# Fitting a helical minibinder to a bacterial NAD(P)-binding domain

An arginine on one of the target's helices offers a positive charge beside a stretch of methionine and leucine side chains. The target is a bacterial NAD(P)-binding domain-containing protein, and the binder is a 67-residue helical minibinder. All structures and binding effects here come from prediction rather than measurement.

Target sequence: MDVGFVGLGNMGFPMAARLRAAGHRVVVYDTRPGVVGRAVEAGAERADSVREVADRVPTVLASLPTPQASEAVTAEVAGGTLVQRFVDLSTVGSQAAQRNSALLAERGIAALDSPVSGGVHGAE

Starting binder: SNSSEEEEGLSPEERIEILEERADKIQRVFDKWAKESGDPEEREELKEFLKDLKKVFKELIEEVKSQ

Modelled complex:
């Protein structure tokens, strides 16, 4: 599957590398060029911005250190031309997650934290 | 350059908890996206990717436990 991975920190890098090892095409970005270079050595494809990732793949995952980074990345993904699904794995507050999801929904991009999360049974 | 507890990363237990939480969220989201997809090829692709992604989370959790 073609996927993007934004944020190559302590959790993001090993996830991106293992997805690539499993045979997926992984397009990566991080503000730190050294960690991007290591991901490319592991077989990932380099992007030069979050927007470029969102322009090249239909599904983007993110693992980011702060809510501020999450909101900045979400804004760039929302401007992407190919992206259909965004999975922000970052730990953010529920209100920040809902704001991010609402922005993506305005652009027709499916997001991780949907406001409509019913239980499996009578939690509707 | 003073030391910061936040810049040293998370404890192994905190990393496992975060990975488990993320695996649960991923399961719910990809199941929903596969169910809502009108394209059988996309549905199967999403299901296959979820299977690989869950294996990644399992392996990372085991790696943290072995440290």
């Amino acid at each position: 599957m073609d996927v993007g991975f934004v944020g190559l920190g302590n959790m993001g890098f090993p996830m991106a590398a293992r997805l690539r090892a499993a045979g997926h095409r992984v397009v990566v970005y991080d503000t730190r060029p050294g960690v991007v270079g290591r991901a490319v050595e592991a077989g990932a494809e380099r992007a030069d911005s979050v927007r470029e990732v969102a322009d090249r793949v239909p599904t983007v995952l993110a693992s980011l250190p702060t809510p501020q980074a999450s909101e900045a990345v979400t804004a760039e993904v929302a401007g992407g031309t190919l992206v259909q699904r965004f999975v922000d794995l970052s730990t953010v507050g529920s209100q920040a997650a809902q704001r991010n999801s609402a922005l993506l929904a305005e652009r027709g991009i499916a997001a991780l934290d949907s406001p409509v999360s019913g239980g499996v049974h009578g939690a509707e | 350059s003073n030391s910061s507890e936040e810049e040293e990363g998370l404890s192994p237990e905190e990393r496992i908890e975060i990975l488990e939480e993320r695996a649960d969220k991923i399961q719910r989201v990809f199941d929903k996206w596969a169910k809502e997809s009108g394209d059988p090829e996309e549905r199967e692709e999403l299901k296959e990717f979820l299977k690989d992604l869950k294996k990644v989370f399992k392996e990372l959790i085991e790696e943290v436990k072995s440290q």

The binder's first helix lies along target V87, L89 and L112. Its second covers target M1, M15 and L19 and meets that arginine, R18, with two glutamates. Each design alters the reference, meaning the best binder so far. Changes come in pairs, so their separate effects remain inferences.

## Design 1: K25F and E42Y

Against the reference, K25F with E42Y is predicted to leave a poorer binder. On the first helix, phenylalanine meets target L112 just as lysine does. On the second, tyrosine hydrogen-bonds to target R85 but gives up the glutamate's salt bridge, and binder L46 loses R85 too. The missing charge pairing may be the cost.

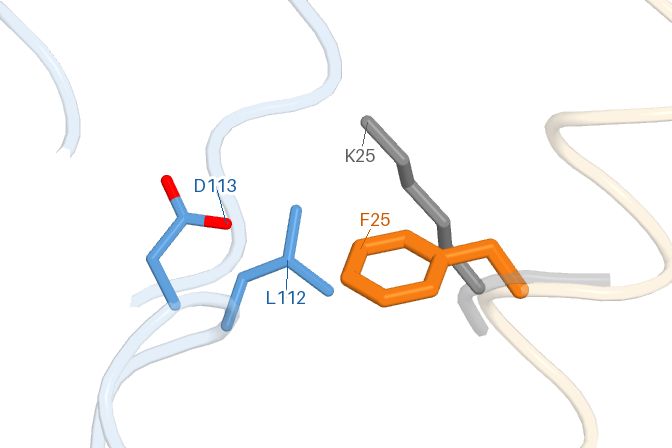
K25F beside target L112 and D113, with the old side chain gray, the new one orange and target residues blue. Dashes in these pictures mark polar contacts in a single prediction; the text goes by what most predictions agree on, which may be fewer bonds.

## Design 2: E7V and V56I

The E7V, V56I variant is predicted to bind tighter than the reference. In the binder's N-terminal loop, an unengaged glutamate becomes a valine resting on target M11, a plausible hydrophobic gain. On the second helix, isoleucine keeps valine's contacts with target R18 and L19 but loses M15. Both changes carry forward.

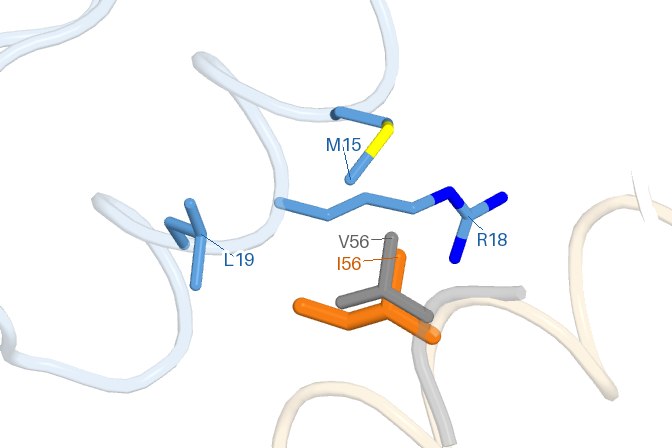
V56I with target M15, R18 and L19.

## Design 3: E6D and F30Y

In predicted binding, E6D with F30Y is a large step backward. Binder E6 hydrogen-bonds to the backbone of target N10 and M11, while the shorter aspartate has no lasting contact. On the first helix, F30 rests on target V87, which tyrosine only grazes. Its hydroxyl may suit this nonpolar spot poorly.

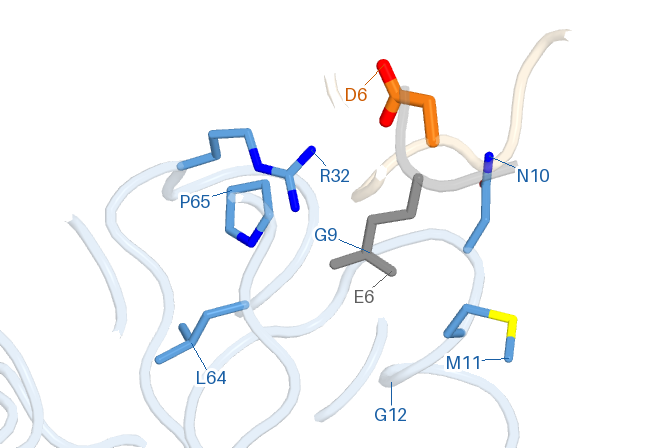
E6D near target G9, N10 and M11.

## Design 4: F30L and E63Y

F30L with E63Y makes predicted binding weaker. Leucine fails to hold target V87, perhaps lacking the ring's reach. Late in the second helix, tyrosine gives up the salt bridge to target R18 and finds no other partner.

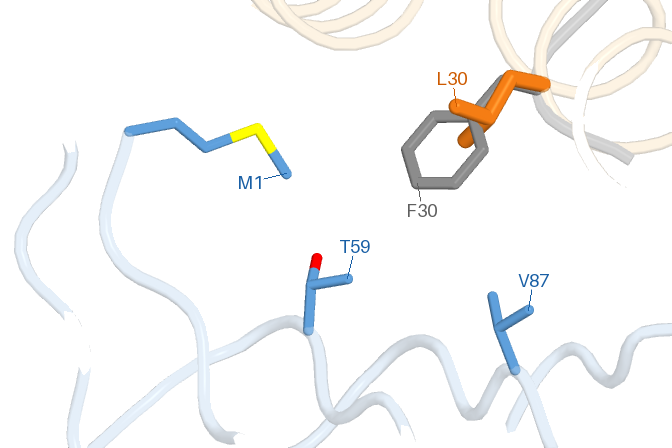
F30L with target M1, T59 and V87.

## Design 5: F49N and L53S

F49N with L53S is expected to give a poorer binder than the reference. On the second helix, F49 sits among target M1, V3, L19, H24 and L61, whereas asparagine retains only M1. Serine at 53 scarcely reaches target L19, which leucine covers. Small polar groups probably leave this hydrophobic patch underfilled.

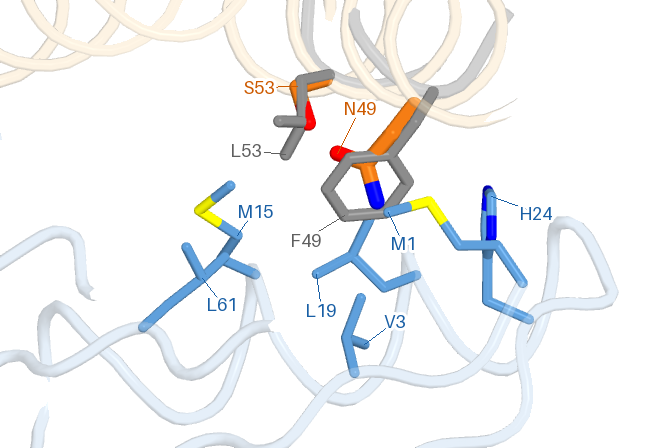
F49N and L53S with target M1, V3, M15, L19, H24 and L61.

## Design 6: S4Y and W33F

The S4Y, W33F variant is predicted to bind tighter than the reference. In the binder's loop, S4 just brushes target N10. Tyrosine instead nestles among target V6, Y29, D30, T31, L64, A69 and V73, and its backbone hydrogen-bonds to T31. On the first helix, phenylalanine preserves tryptophan's contacts with target R85, V87, A110 and A111.

The newly filled pocket is the likeliest explanation, although binder V7 loses target M11. Both changes carry forward.

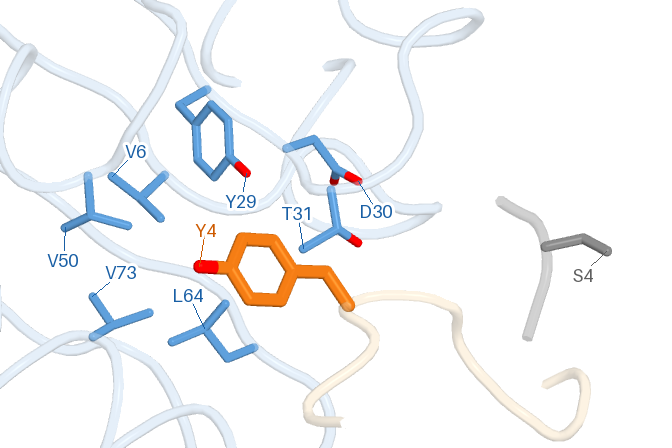
S4Y among target V6, Y29, D30, T31 and L64, with the old binder superimposed on the new pose.

## Design 7: F49L and F57H

In modelled binding, F49L with F57H is neither a gain nor a loss. Leucine keeps target M1, V3 and H24 but releases L19 and L61, while histidine holds target M15 as phenylalanine does. Binder L53 picks up target L61, which may compensate. The reference stays.

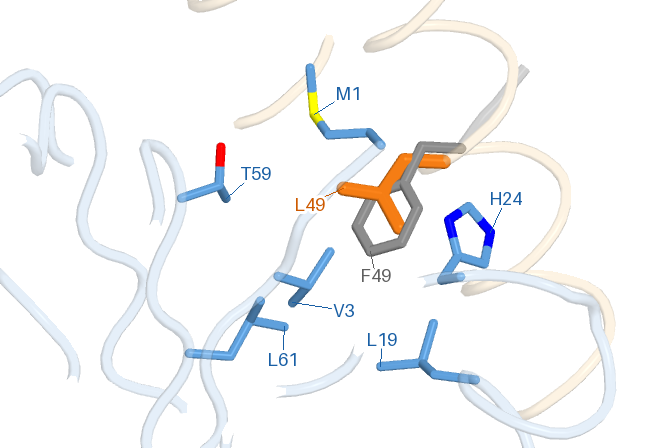
F49L with target M1, V3, L19, H24 and L61.

## Design 8: N2F and I56W

N2F with I56W makes predicted binding much weaker. Near the binder's N-terminus, phenylalanine adds target A72 to asparagine's contacts with Q68 and A69. Tryptophan at 56 shifts off target L19 toward P14 and M15, and binder Y4 loses its backbone hydrogen bond. The extra bulk may disturb the fit at either site.

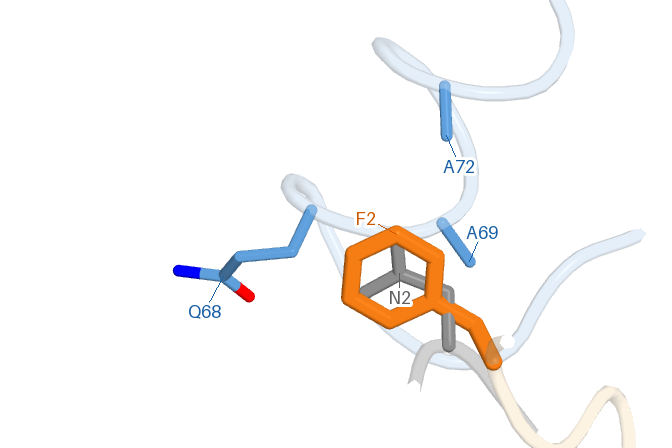
N2F with target Q68, A69 and A72.

## Design 9: K32M and E36F

K32M with E36F is predicted to leave binding about unchanged, so the reference stays. On the first helix, methionine trades lysine's hydrogen bond to the backbone of target A111 for contact with L112 and P115. Phenylalanine, replacing an unengaged glutamate, reaches target P115 and S117. Gains and losses may cancel at this edge.

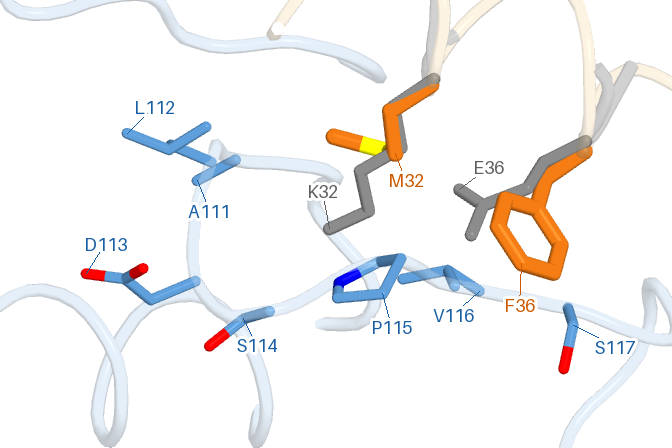
K32M and E36F along target A111 through S117.

## Design 10: K25I and F33Q

The K25I, F33Q variant is expected to bind more weakly than the reference. Isoleucine keeps target L112 but cannot make the hydrogen bond that lysine now gives to the backbone of target D88. Glutamine retains only target A110, losing R85, V87 and A111. A flexible polar side chain seems a poor substitute for a broad ring here.

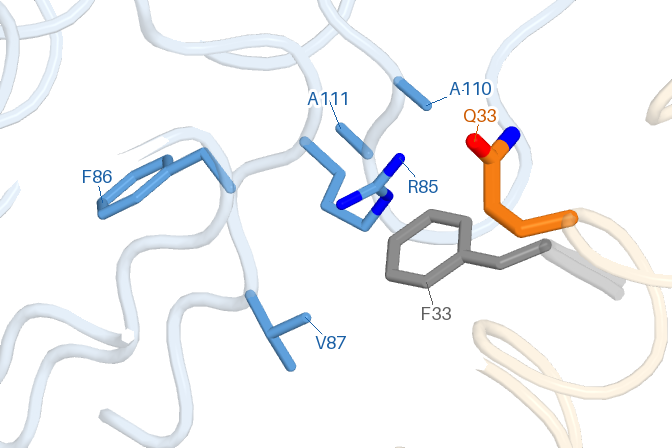
F33Q with target R85, V87, A110 and A111.

## Design 11: Y4W and F49Y

In predicted binding, Y4W with F49Y is a step backward. Tryptophan stays in the pocket and adds target G7 and V50, but the backbone hydrogen bond to T31 disappears. Tyrosine at 49 loses target L61. The larger ring may displace the binder's loop, or the new hydroxyl may sit badly among nonpolar neighbours.

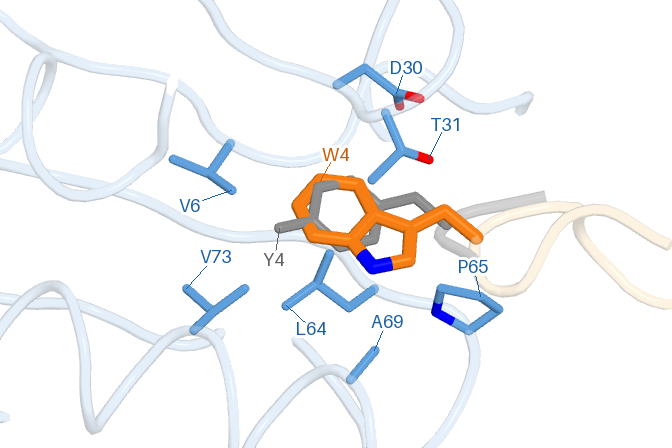
Y4W among target V6, D30, T31, L64, A69 and V73.

## Design 12: V29Y and E45D

V29Y with E45D makes predicted binding essentially no different. On the binder's first helix, tyrosine keeps valine's contacts with target V87 and L112, adds A111 and hydrogen-bonds to the backbone of D88. On the second, the shorter aspartate nearly loses target M1. Binder K25 and F33 also shed contacts, perhaps offsetting the gains. The reference stays.

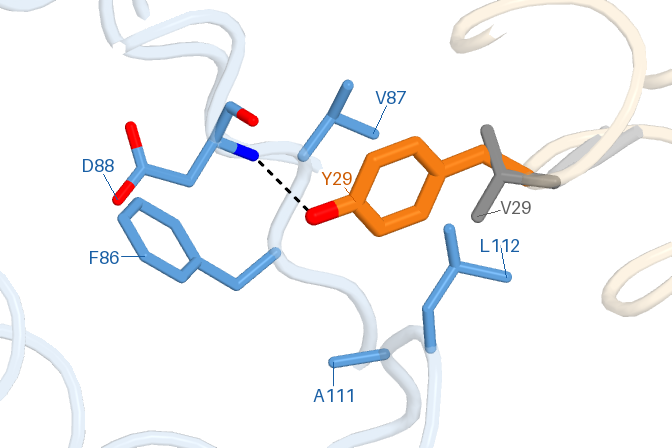
Binder V29Y with target V87, D88, A111 and L112.

## Design 13: E36A and E63Q

E36A with E63Q is predicted to give about as good a binder as the reference, which stays. Alanine at the previously unengaged position 36 only skims target V120. Glutamine turns the salt bridge with target R18 into a hydrogen bond. A neutral polar partner may suffice, possibly because binder E59 still supplies a charge.

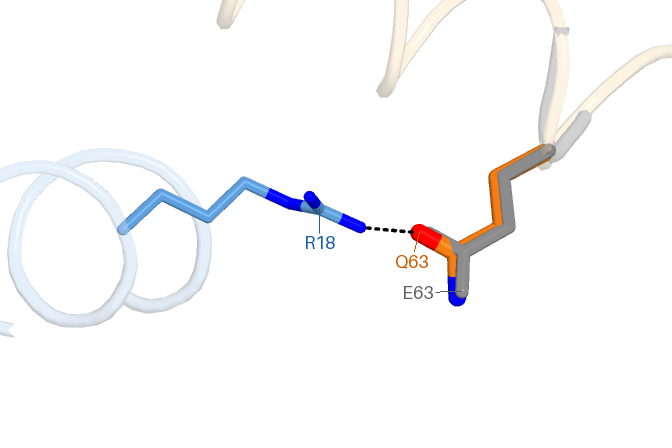
E63Q beside target R18.

## Design 14: R15W and I26P

The R15W, I26P variant is predicted to bind more weakly than the reference. Tryptophan lies against target N10 and M11, where arginine hardly reaches M11. Proline, however, largely surrenders isoleucine's contact with target L89, and binder R22 loses its hydrogen bond to target S63. Lacking a backbone NH, proline may distort the first helix.

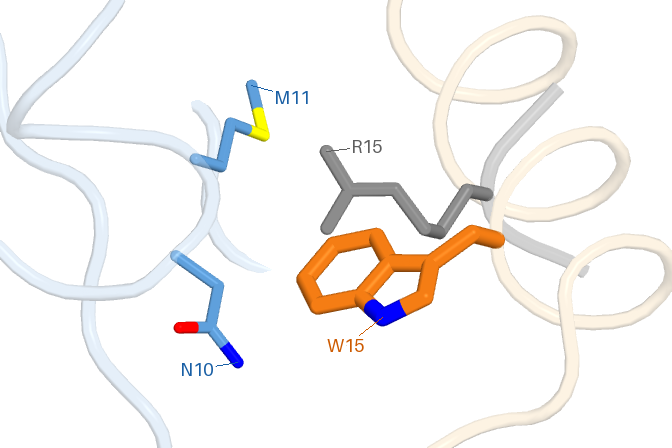
R15W with target N10 and M11.

## Design 15: E5D and L19S

In computed binding, E5D with L19S is a step backward. In the binder's loop, aspartate adds a salt bridge with target R32, which glutamate merely rests against. On the first helix, serine all but loses leucine's contact with target M11. That hydrophobic cover may be worth more than the new ion pair.

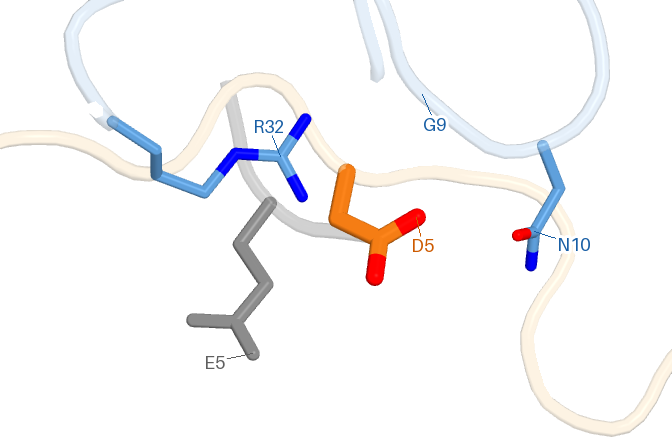
E5D with target G9, N10 and R32.

## Design 16: F30K and F33M

F30K with F33M makes predicted binding much weaker. Both first-helix rings rest on target V87 in the reference. Lysine finds no lasting partner, and methionine gives up target R85, V87, A110 and A111 for a glancing touch on L112. Removing both rings probably unseats this part of the helix.

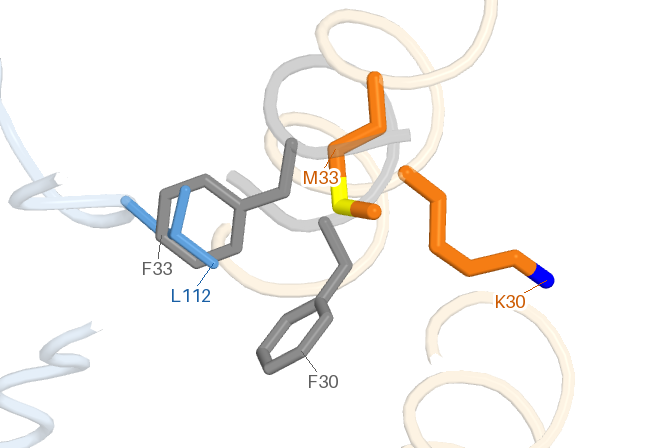
F33M and F30K near target L112, with the old binder superimposed on the new pose.

## Design 17: E6P and R22K

E6P with R22K is predicted to leave binding about unchanged. Proline stays against target G9 and N10 without glutamate's hydrogen bond, so that bond appears dispensable. On the first helix, lysine preserves arginine's hydrogen bond to the backbone of target L89 and exchanges S63 for contact with M11. The reference stays.

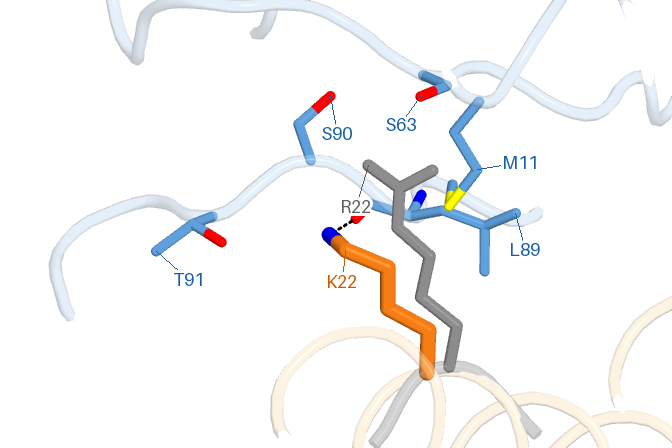
R22K with target M11, S63 and L89.

## What the target wants

Design 6 is the best overall. It carries S4Y, E7V, W33F and V56I and is predicted to bind far better than the starting binder, with a confidently modelled interface.

Final binder: SNSYEEVEGLSPEERIEILEERADKIQRVFDKFAKESGDPEEREELKEFLKDLKKIFKELIEEVKSQ

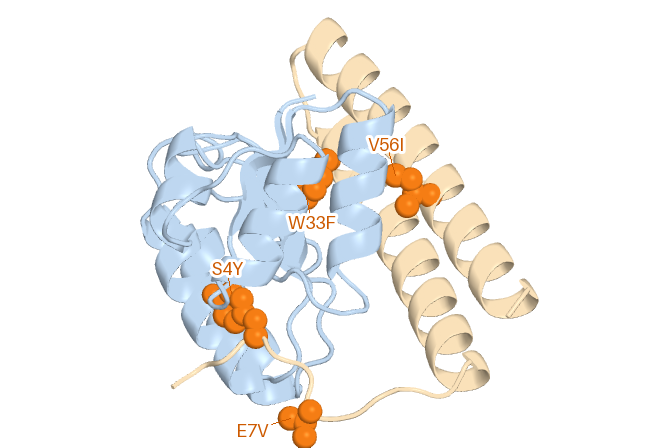
The final complex, with the target pale blue, the binder pale orange and side chains that differ from the start as orange spheres.

The predictions favor hydrophobic anchors spread across the binder. Tyrosine at 4 fills the pocket around target V6, T31 and L64. Phenylalanine at 30 and an aromatic ring at 33 cover target V87 and its surroundings. Phenylalanine at 49, or possibly leucine, fills the patch around target M1 and V3. Aliphatic side chains suit binder positions 19 and 26, against target M11 and L89, and positions 53 and 56, against target L19.

Around these anchors, the predictions favor keeping polar partners: glutamate at binder 42 for target R85, glutamate at 59 and glutamate or glutamine at 63 for target R18, and basic residues at 22 and 25 for the target backbone near L89.

Although paired changes leave individual blame uncertain, the predictions argue against polar replacements at binder 19, 30, 33, 49 and 53, proline at 26, and tryptophan at 4 or 56. Added contacts alone do not ensure better predicted binding, especially when existing ones are lost.